A proline, the first of an adjacent pair near the end of the target chain, sat where a strand and a helix of the starting binder converged. The target was the preprotein translocase subunit SecB from Anaerofustis, and the binder was an 80-residue miniprotein. All structures and binding effects here were computed, and none has been tested experimentally.

Target sequence: MHNFVDYFEEDEVCDLTSVSFVSPEFRENLDFGVTDEIEILEANNKELIIDFTRTLVYENDDDVEPFLQVSATANFSVKDDFNDTIVLMSKTSDLENKILENEEFFLSSTISGVSLLISQVLSSFGKVPVITPPVFMSEDDEE

Starting binder: SSEKSKIKRKYKLSPEEIVKNLLELLQSDDSPKELIEEIYYNLPNSEIDRFEKALDSVSGKYDKDDVEFVRKLLKKLRER

Backbone model:
């Protein structure tokens, strides 16, 4: 039996795919609302492609007015010996669980890059340079 | 292609949480300190007090060297 990460080559291709920014009015003492989204775009006998999107809103009344959204993809190559295993798993929710159980391998580089880019964009427009979490957050919300 | 699967998480960030995230980035031996300094060079002066208060509120949970890095960063910003 192999660990799930052993099914993949170690080389990751990370691509920034979208940045959307509408410069908000400066507001003091506001908290930020953040939404993280992970989507499996592709899972086949050659590759696993994961999309990560982070969206920022001000916590005024609601999160109806996002001012910054960043998306990136992480592409992982499947080792030849394991092609059929990945395809079978793509048809169940078990694949998402396996990815999240191995967040450091699958998501850490991409999320850290998005976190720093968000801070750089905000800083470049004279806003508070928010450092968003370099991980996929699950425990710090109102759960 | 496979069936699409999407997972969403929502959370809130206050200055305390932002400073925590910064301190967690600094825990790595190869943390990006020079990049962090470049990013924070443009922190508005009106926010420095808020970030210092946030640092004080969370500092007990983190390594003293990392806390001192953030404290020196904020001090440099006051003097820029």
């Amino acid at each position: 039996m192999h660990n799930f990460v052993d099914y993949f080559e170690e080389d990751e291709v990370c691509d920034l795919t979208s940045v959307s920014f509408v410069s908000p009015e400066f507001r003091e003492n506001l908290d930020f609302g953040v939404t993280d989204e992970i989507e499996i775009l592709e899972a086949n006998n050659k590759e696993l492609i994961i999309d990560f999107t982070r969206t920022l809103v001000y916590e005024n009344d609601d999160d109806v007015e996002p001012f910054l959204q960043v998306s990136a993809t992480a592409n992982f190559s499947v080792k030849d010996d394991f092609n059929d295993t990945i395809v079978l798993m793509s048809k169940t929710s078990d694949l998402e669980n396996k990815i999240l159980e191995n967040e450091e391998f699958f998501l850490s580089s991409t999320i850290s890059g998005v976190s720093l880019l968000i801070s750089q964009v905000l800083s470049s427009f004279g806003k508070v340079p928010v450092i968003t979490p370099p991980v996929f957050m699950s425990e710090d919300d109102e759960e | 292609s496979s069936e699409k699967s999407k997972i969403k998480r929502k959370y809130k960030l206050s200055p305390e949480e932002i400073v925590k995230n910064l301190l967690e980035l600094l825990q790595s031996d190869d943390s990006p300190k020079e990049l962090i300094e470049e990013i924070y060079y443009n922190l508005p002066n009106s926010e420095i007090d808020r970030f210092e208060k946030a640092l004080d509120s969370v500092s007990g949970k983190y390594d003293k060297d990392d806390v001192e890095f953030v404290r020196k960063l904020l001090k440099k910003l006051r003097e820029r």

The binder paired its strand with the target's Phe32 to Ile40 stretch, while its helices lay against a target helix and the loop carrying that proline, Pro133. Each trial made replacements in the incumbent, the best binder so far.

## Trial 1: Lys6 and Asn21

The binder's replacements were Lys6 to Leu and Asn21 to Leu. Lys6 had formed a salt bridge with target Glu37, and Asn21 had hydrogen-bonded to the backbone of target Ile131. The variant was predicted to underperform the incumbent badly, and no reliable pose emerged. Leucine's side chain can make neither interaction, so either loss could have mattered.

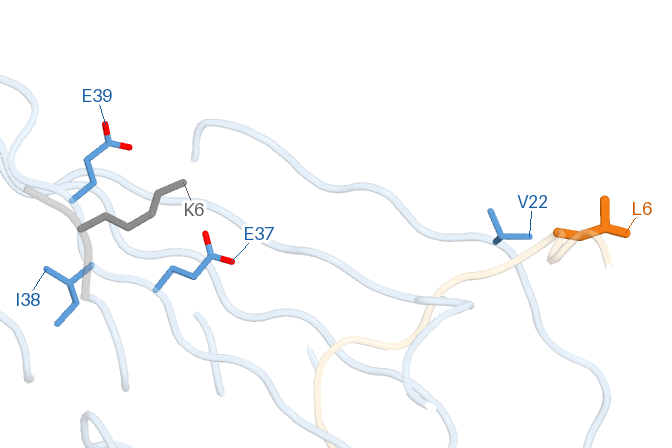
Lys6 to Leu overlaid on the earlier pose near target Glu37, with the old side chain gray, the new one orange and target residues blue. The close-ups each come from a single predicted structure, whose polar contacts are dashed; the discussion ignores those that don't recur across predictions.

## Trial 2: Leu22 and Glu47

Leu22 to Pro changed a binder residue that grazed target Ile131, and Glu47 to Tyr changed one resting on target Val128. The pair was computed to be highly unfavorable for binding. Its placement was uncertain, but proline lacks a backbone amide hydrogen and may have disrupted the first helix.

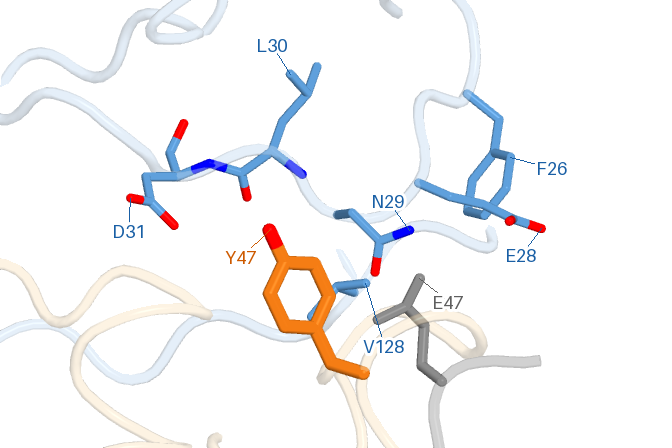
Glu47 to Tyr overlaid on the earlier pose near target Leu30 and Val128.

## Trial 3: Asn21, Leu25 and Pro32

This trial combined Asn21 to Asp, Leu25 to Lys and Pro32 to Leu. These binder residues had touched target Ile131, Pro134 and, lightly, Leu116, respectively. The predictions suggested a less potent binder, with no dependable pose. Aspartate lacks asparagine's hydrogen-bond donor, and two new charges beside a largely nonpolar loop may have been costly.

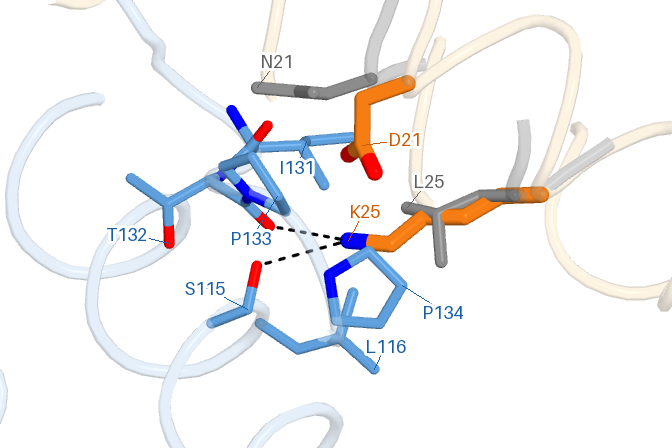
Asn21 to Asp and Leu25 to Lys near target Ile131, Pro133 and Pro134.

## Trial 4: Lys6 and Leu22

Lys6 to Leu again replaced the partner of target Glu37, now alongside Leu22 to Arg at the fringe of target Ile131. The binder ended up binding much worse in the predictions and could not be placed reliably. Removing one charge from a salt bridge and adding another beside an isoleucine were both plausible causes.

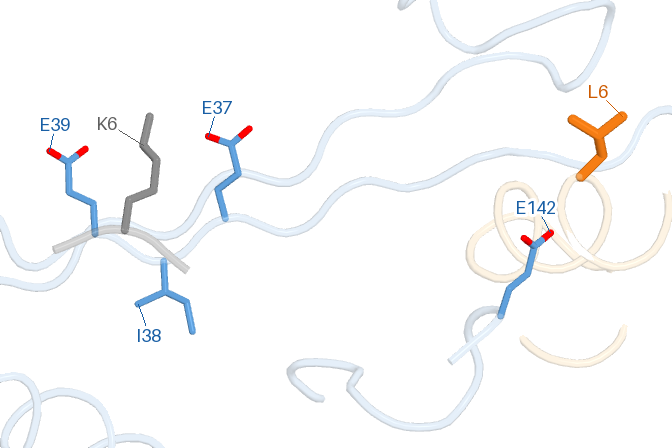
Lys6 to Leu overlaid on the earlier pose near target Glu37 and Glu39.

## Trial 5: Ser2, Lys10 and Asn21

The replacements were Ser2 to Glu, Lys10 to Leu and Asn21 to Phe. Binder Ser2 had only brushed the target, Lys10 had leaned on target Thr35, and Asn21 had held target Ile131. In the models, this variant fell far short of the incumbent and lacked a trustworthy pose. A bulky ring unable to replace asparagine's hydrogen bond was one suspect.

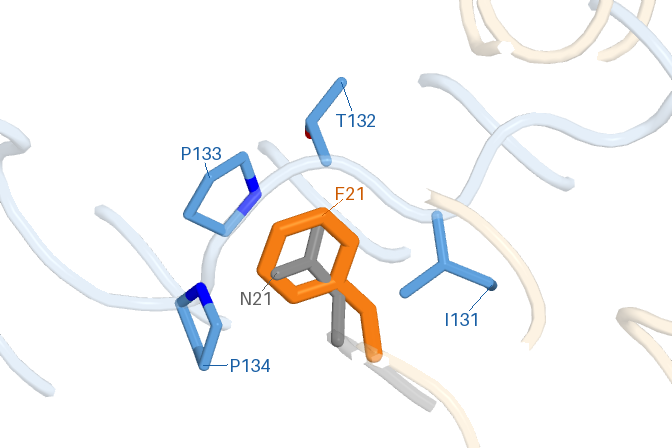
Asn21 to Phe overlaid on the earlier pose near target Ile131 to Pro134.

## Trial 6: Arg9, Tyr11 and Glu47

Arg9 to Trp, Tyr11 to Leu and Glu47 to Gln came together. Binder Arg9 had lain against target Phe136 to Ser138, and Glu47 against target Val128. Tyr11 had packed against target Val34, Pro133 and Met137 while hydrogen-bonding to target Asp36 and Arg54. The set was predicted to be unfavorable, and its pose was unresolved. Leucine offers neither tyrosine's broad ring nor its hydroxyl, which may have contributed.

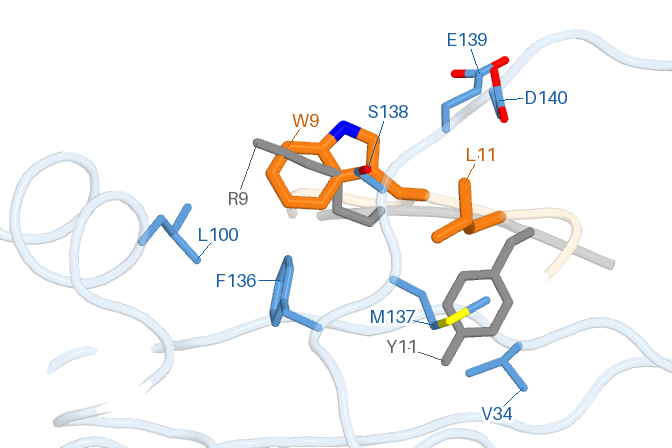
Arg9 to Trp and Tyr11 to Leu near target Val34, Phe136 and Met137.

## Trial 7: Lys10 and Pro44

Lys10 to Tyr and Pro44 to Ile altered the binder's contacts with target Thr35 and Val128, respectively. The result was expected to be about as potent as the incumbent, which stayed.

Tyr10 settled against target Gly33 and Val34 and hydrogen-bonded to target Glu59. Ile44 merely skimmed target Arg27, and binder Asn42 lost its hydrogen bond to target Ser123. Gains and losses may have cancelled.

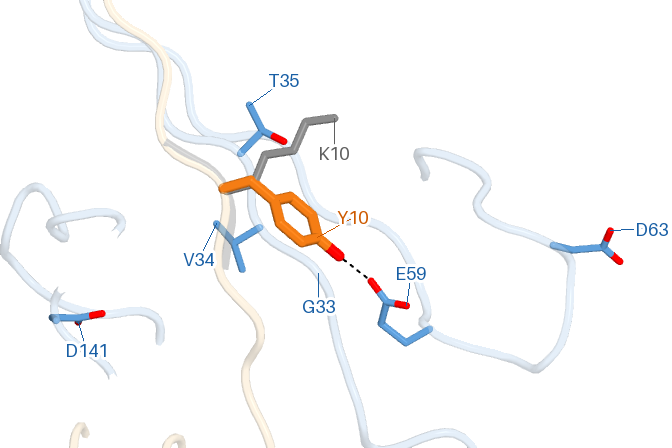
Lys10 to Tyr near target Gly33, Val34 and Glu59.

## Trial 8: Leu13, Leu22 and Arg50

The binder received Leu13 to Glu, Leu22 to Asn and Arg50 to Lys. Leu13 had nestled against target Val34, Thr132 and Pro133, Leu22 had grazed target Ile131, and Arg50 had paired with target Asp31. Predicted binding ended up far worse, without a credible pose. Lysine preserved the charge at position 50, so a carboxylate in Leu13's mostly nonpolar surroundings seemed a likelier problem.

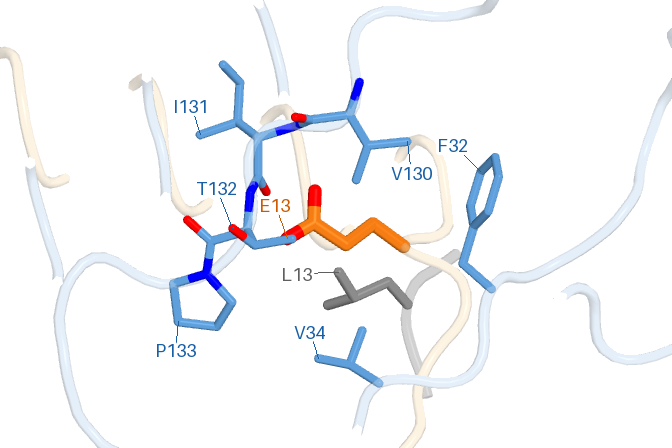
Leu13 to Glu overlaid on the earlier pose near target Phe32, Val34 and Pro133.

## Trial 9: Leu13, Asn21 and Leu35

Leu13 to Pro joined Asn21 to Asp and Leu35 to Met. Binder Leu13 had paired its backbone with target Phe32, Asn21 had bonded to target Ile131, and Leu35 had touched target Leu116. The variant was predicted to underperform the incumbent, and its position remained unclear. Proline can interrupt strand pairing, and aspartate may have compounded the damage.

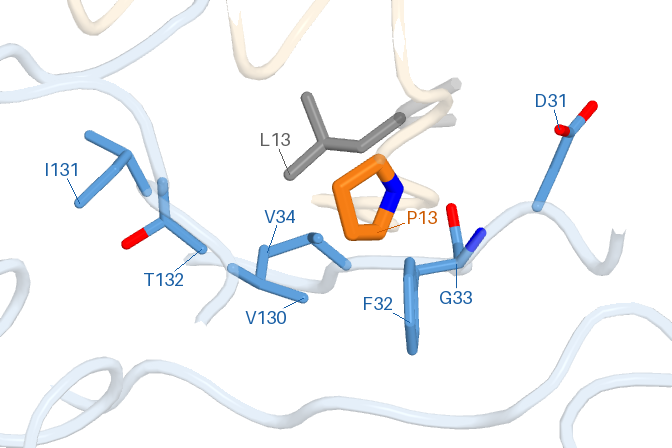
Leu13 to Pro overlaid on the earlier pose near target Phe32 and Val34.

## Trial 10: Ile7, Asn21 and Leu35

The replacements were Ile7 to Trp, Asn21 to Phe and Leu35 to Trp. Binder Ile7 had fitted among target Glu96, Leu100 and Phe136, while Asn21 and Leu35 had met target Ile131 and Leu116. The combination was computed to be strongly unfavorable and gave no firm pose. Large rings may have overcrowded places that suited smaller side chains.

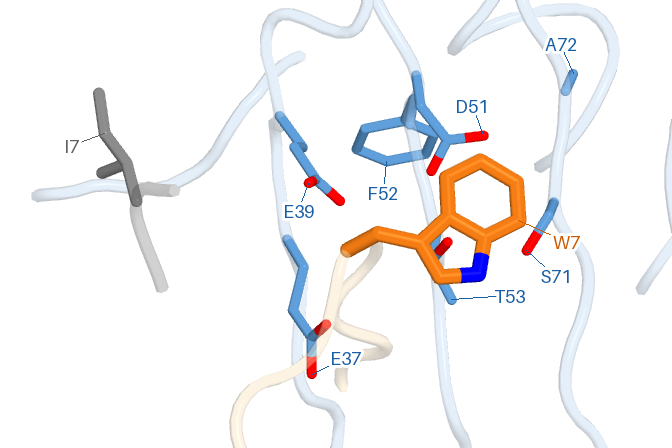
Ile7 to Trp overlaid on the earlier pose, with target Glu37, Glu39 and Phe52.

## Trial 11: Lys6 and Lys10

Lys6 to Glu reversed the binder charge facing target Glu37, and Lys10 to Tyr changed the neighbor of target Thr35. The models pointed to a much less potent binder, with no settled pose. Since Tyr10 had been tolerated in trial 7, albeit with another partner, suspicion fell on repulsion between binder Glu6 and target Glu37.

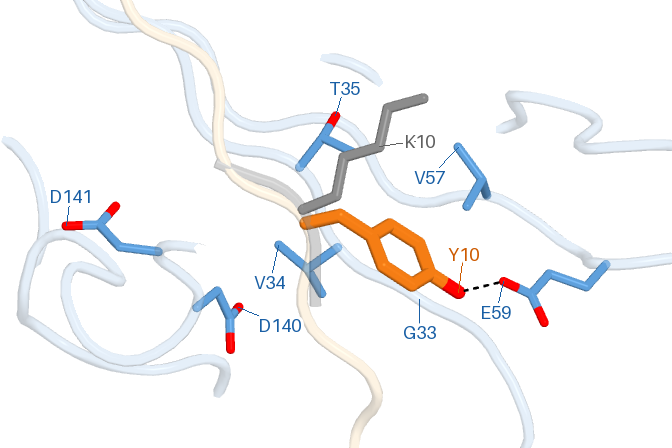
Lys10 to Tyr near target Thr35, Val57 and Glu59.

## Trial 12: Lys8 and Lys10

Lys8 to Tyr and Lys10 to Phe replaced binder residues lying against target Glu37 and Thr35. The binder ended up with much weaker predicted binding and an uncertain placement. Stripping positive charge from a strand facing an acidic surface may have hurt, though trial 7 suggested that Lys10 itself was dispensable.

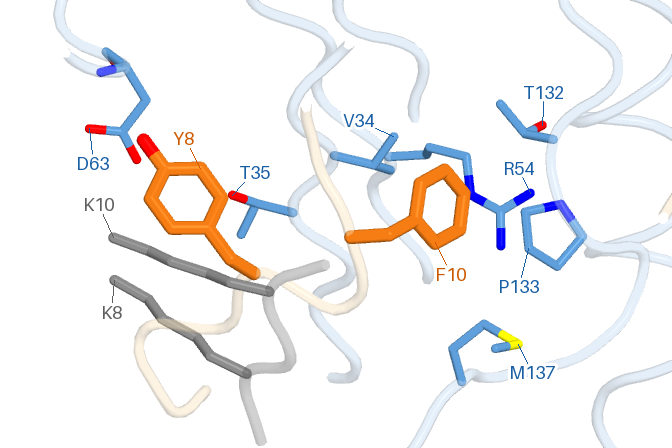
Lys8 to Tyr and Lys10 to Phe overlaid on the earlier pose, with target Val34, Thr35 and Arg54.

## Trial 13: Ser5 and Ser28

This trial paired Ser5 to Gly with Ser28 to Met. Binder Ser5 had hydrogen-bonded to target Glu96 and the backbone of target Ile40, whereas Ser28 had made no consistent contact. With both in place, the binder was predicted to outperform the incumbent and succeeded it.

Gly5 gave up those bonds and kept only glancing contacts, while Met28 reached target Ser112. The longer, nonpolar side chain may have extended the helix's footprint, but neither replacement was tried alone.

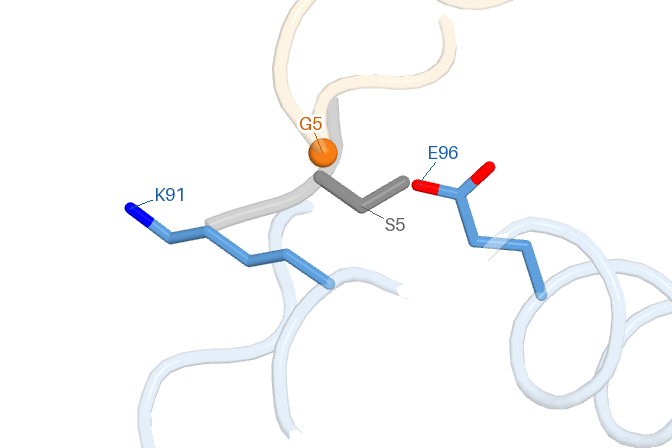
Ser5 to Gly near target Lys91 and Glu96.

## Trial 14: Glu3, Ile18 and Leu25

The replacements were Glu3 to Phe, Ile18 to Met and Leu25 to His. Binder Glu3 had no lasting target contact, Ile18 had rested on target Val130 and Ile131, and Leu25 on target Ile131 and Pro134. The set was predicted to be favorable for binding and was carried forward.

His25 packed against target Ser112 and Pro134 and hydrogen-bonded to target Ser115 and the backbone of target Thr132. Met18 added target Phe32, Met28 reached target Pro134, and Phe3 stayed unengaged. Some contacts disappeared, including binder Tyr40's bond to the backbone of target Pro129. Histidine's ability to both pack and hydrogen-bond plausibly suited this partly polar spot, although its contribution was not isolated.

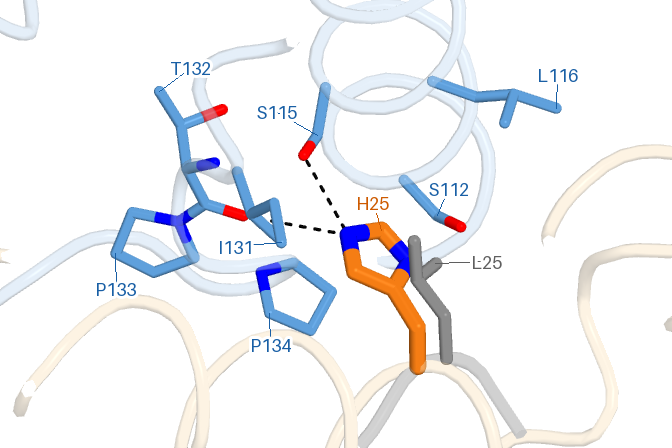
Leu25 to His near target Ser112, Ser115, Thr132 and Pro134.

## Trial 15: Lys4 and Arg9

Lys4 to Arg changed a binder residue that brushed target Ile40. Arg9 to Gln changed one that paired with the backbone of target Asp36 and lay against target Phe136, Ser138 and Glu139. The variant was expected to be less potent than the incumbent.

The pose shifted. Arg4 took over the salt bridge to target Glu37 from Lys6, and Gln9 only grazed target Glu59. Binder Phe3 met target Ile38 and Leu100, while Ile7 lost its hold on both. The strand appeared to have slipped, and its new contacts apparently did not compensate.

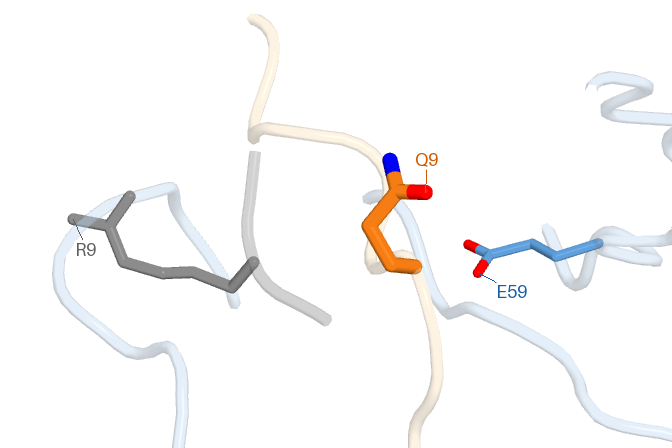
Arg9 to Gln near target Glu59, with the old binder overlaid on the new pose.

## Trial 16: Lys12 and Pro44

Lys12 to Pro came with Pro44 to Lys. Binder Lys12 had formed a salt bridge with target Glu59, and Pro44 had touched target Val128. Computed binding ended up far worse, and no convincing pose appeared. Proline removed a matched charge and may have distorted the strand between binder Tyr11 and Leu13.

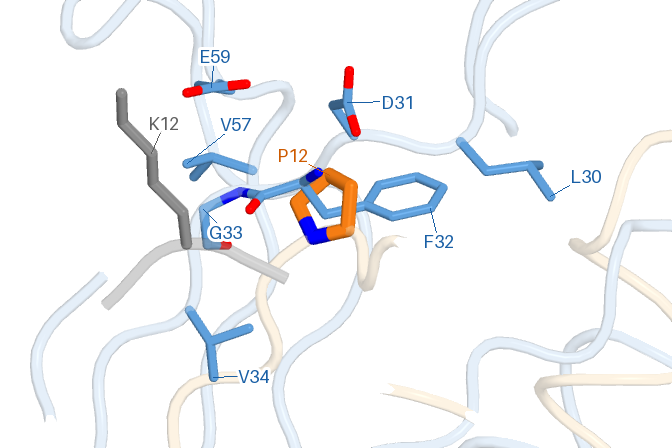
Lys12 to Pro overlaid on the earlier pose near target Gly33 and Glu59.

## Trial 17: Ser14 and Tyr40

The binder received Ser14 to Asn and Tyr40 to Leu. Ser14 had skimmed target Leu30 and Asp31, and Tyr40 had packed against target Pro129 and Ile131. The variant was predicted to outperform the incumbent and took its place.

Both new residues touched those same neighbors only lightly, while binder Arg9 gained a hydrogen bond to the backbone of target Met137. The local contacts did not explain the improvement.

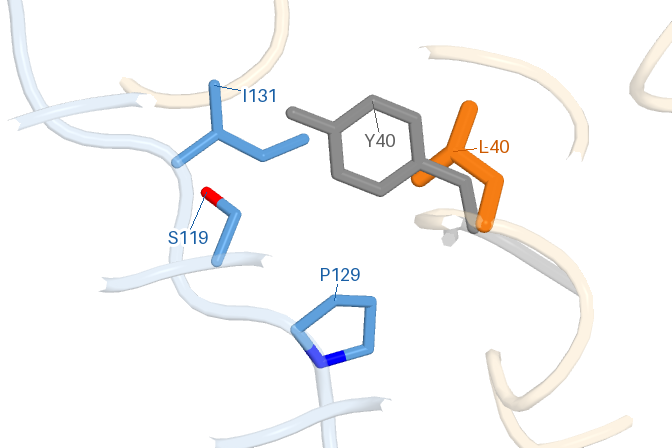
Tyr40 to Leu near target Ser119, Pro129 and Ile131.

## Trial 18: Ile7, Arg9 and Glu24

The replacements were Ile7 to Glu, Arg9 to Ile and Glu24 to Pro. Binder Ile7 and Arg9 had paired with the backbones of target Ile38 and Asp36 and flanked target Phe136, while Glu24 had touched target Pro134. The set was predicted to be highly unfavorable.

Pro24 kept its contact, but the strand moved. Ile9 paired with target Val34, Glu7 left target Leu100 and Phe136, and binder Lys6 lost its salt bridge. A charge at the formerly hydrophobic position 7 may have helped force the strand out of register.

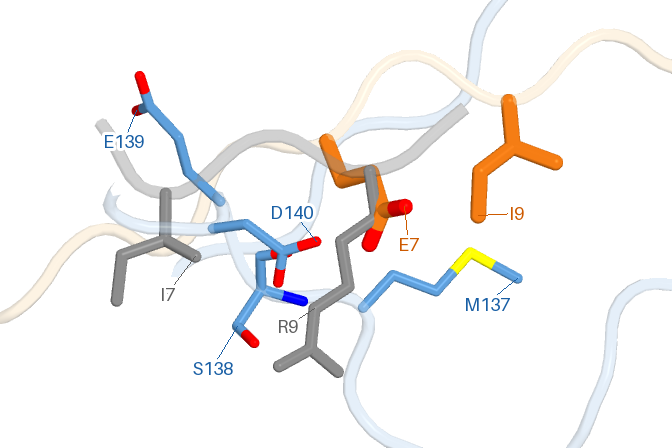
Ile7 to Glu and Arg9 to Ile near target Met137 to Asp140, with the old binder overlaid on the new pose.

## What the target wants

The best design came from trial 17 and was predicted to bind far better than the start, with a confidently modeled interface. It carried Glu3 to Phe, Ser5 to Gly, Ser14 to Asn, Ile18 to Met, Leu25 to His, Ser28 to Met and Tyr40 to Leu.

Final binder: SSFKGKIKRKYKLNPEEMVKNLLEHLQMDDSPKELIEEILYNLPNSEIDRFEKALDSVSGKYDKDDVEFVRKLLKKLRER

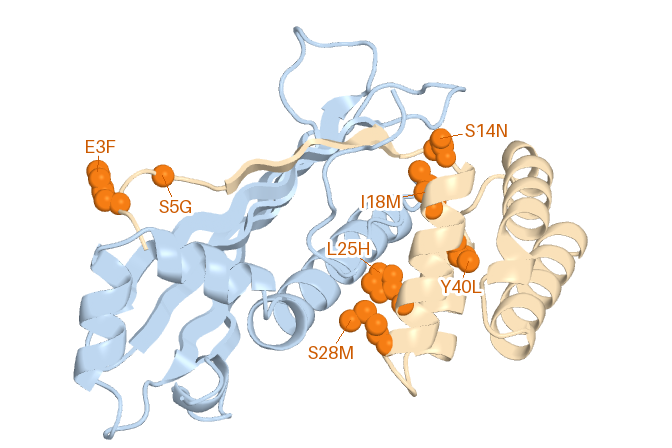
The final complex, with the target pale blue, the binder pale orange and side chains that differ from the start as orange spheres.

Although replacements were only judged in groups, the predictions favored a binder strand held in register by Ile7, Arg9, Tyr11 and Leu13, paired with target Ile38, Asp36, Val34 and Phe32. Positions 7 and 13 suited medium-sized hydrophobic side chains, position 9 a long basic one, and position 11 a ring with a hydroxyl. Lysines at 6 and 12 matched target Glu37 and Glu59.

On the first helix, the models favored Asn21 bonding to the backbone of target Ile131, His25 bridging target Ser115 and Thr132, and flexible, nonpolar methionines at 18 and 28. Binder Leu35 and Ile39 added hydrophobic packing along the target helix around Leu116 and Gln120.

The predictions argued against combinations that put proline into the strand or the middle of the first helix, acidic residues at binder positions 6, 7 or 13, or a leucine, aspartate or phenylalanine in place of Asn21.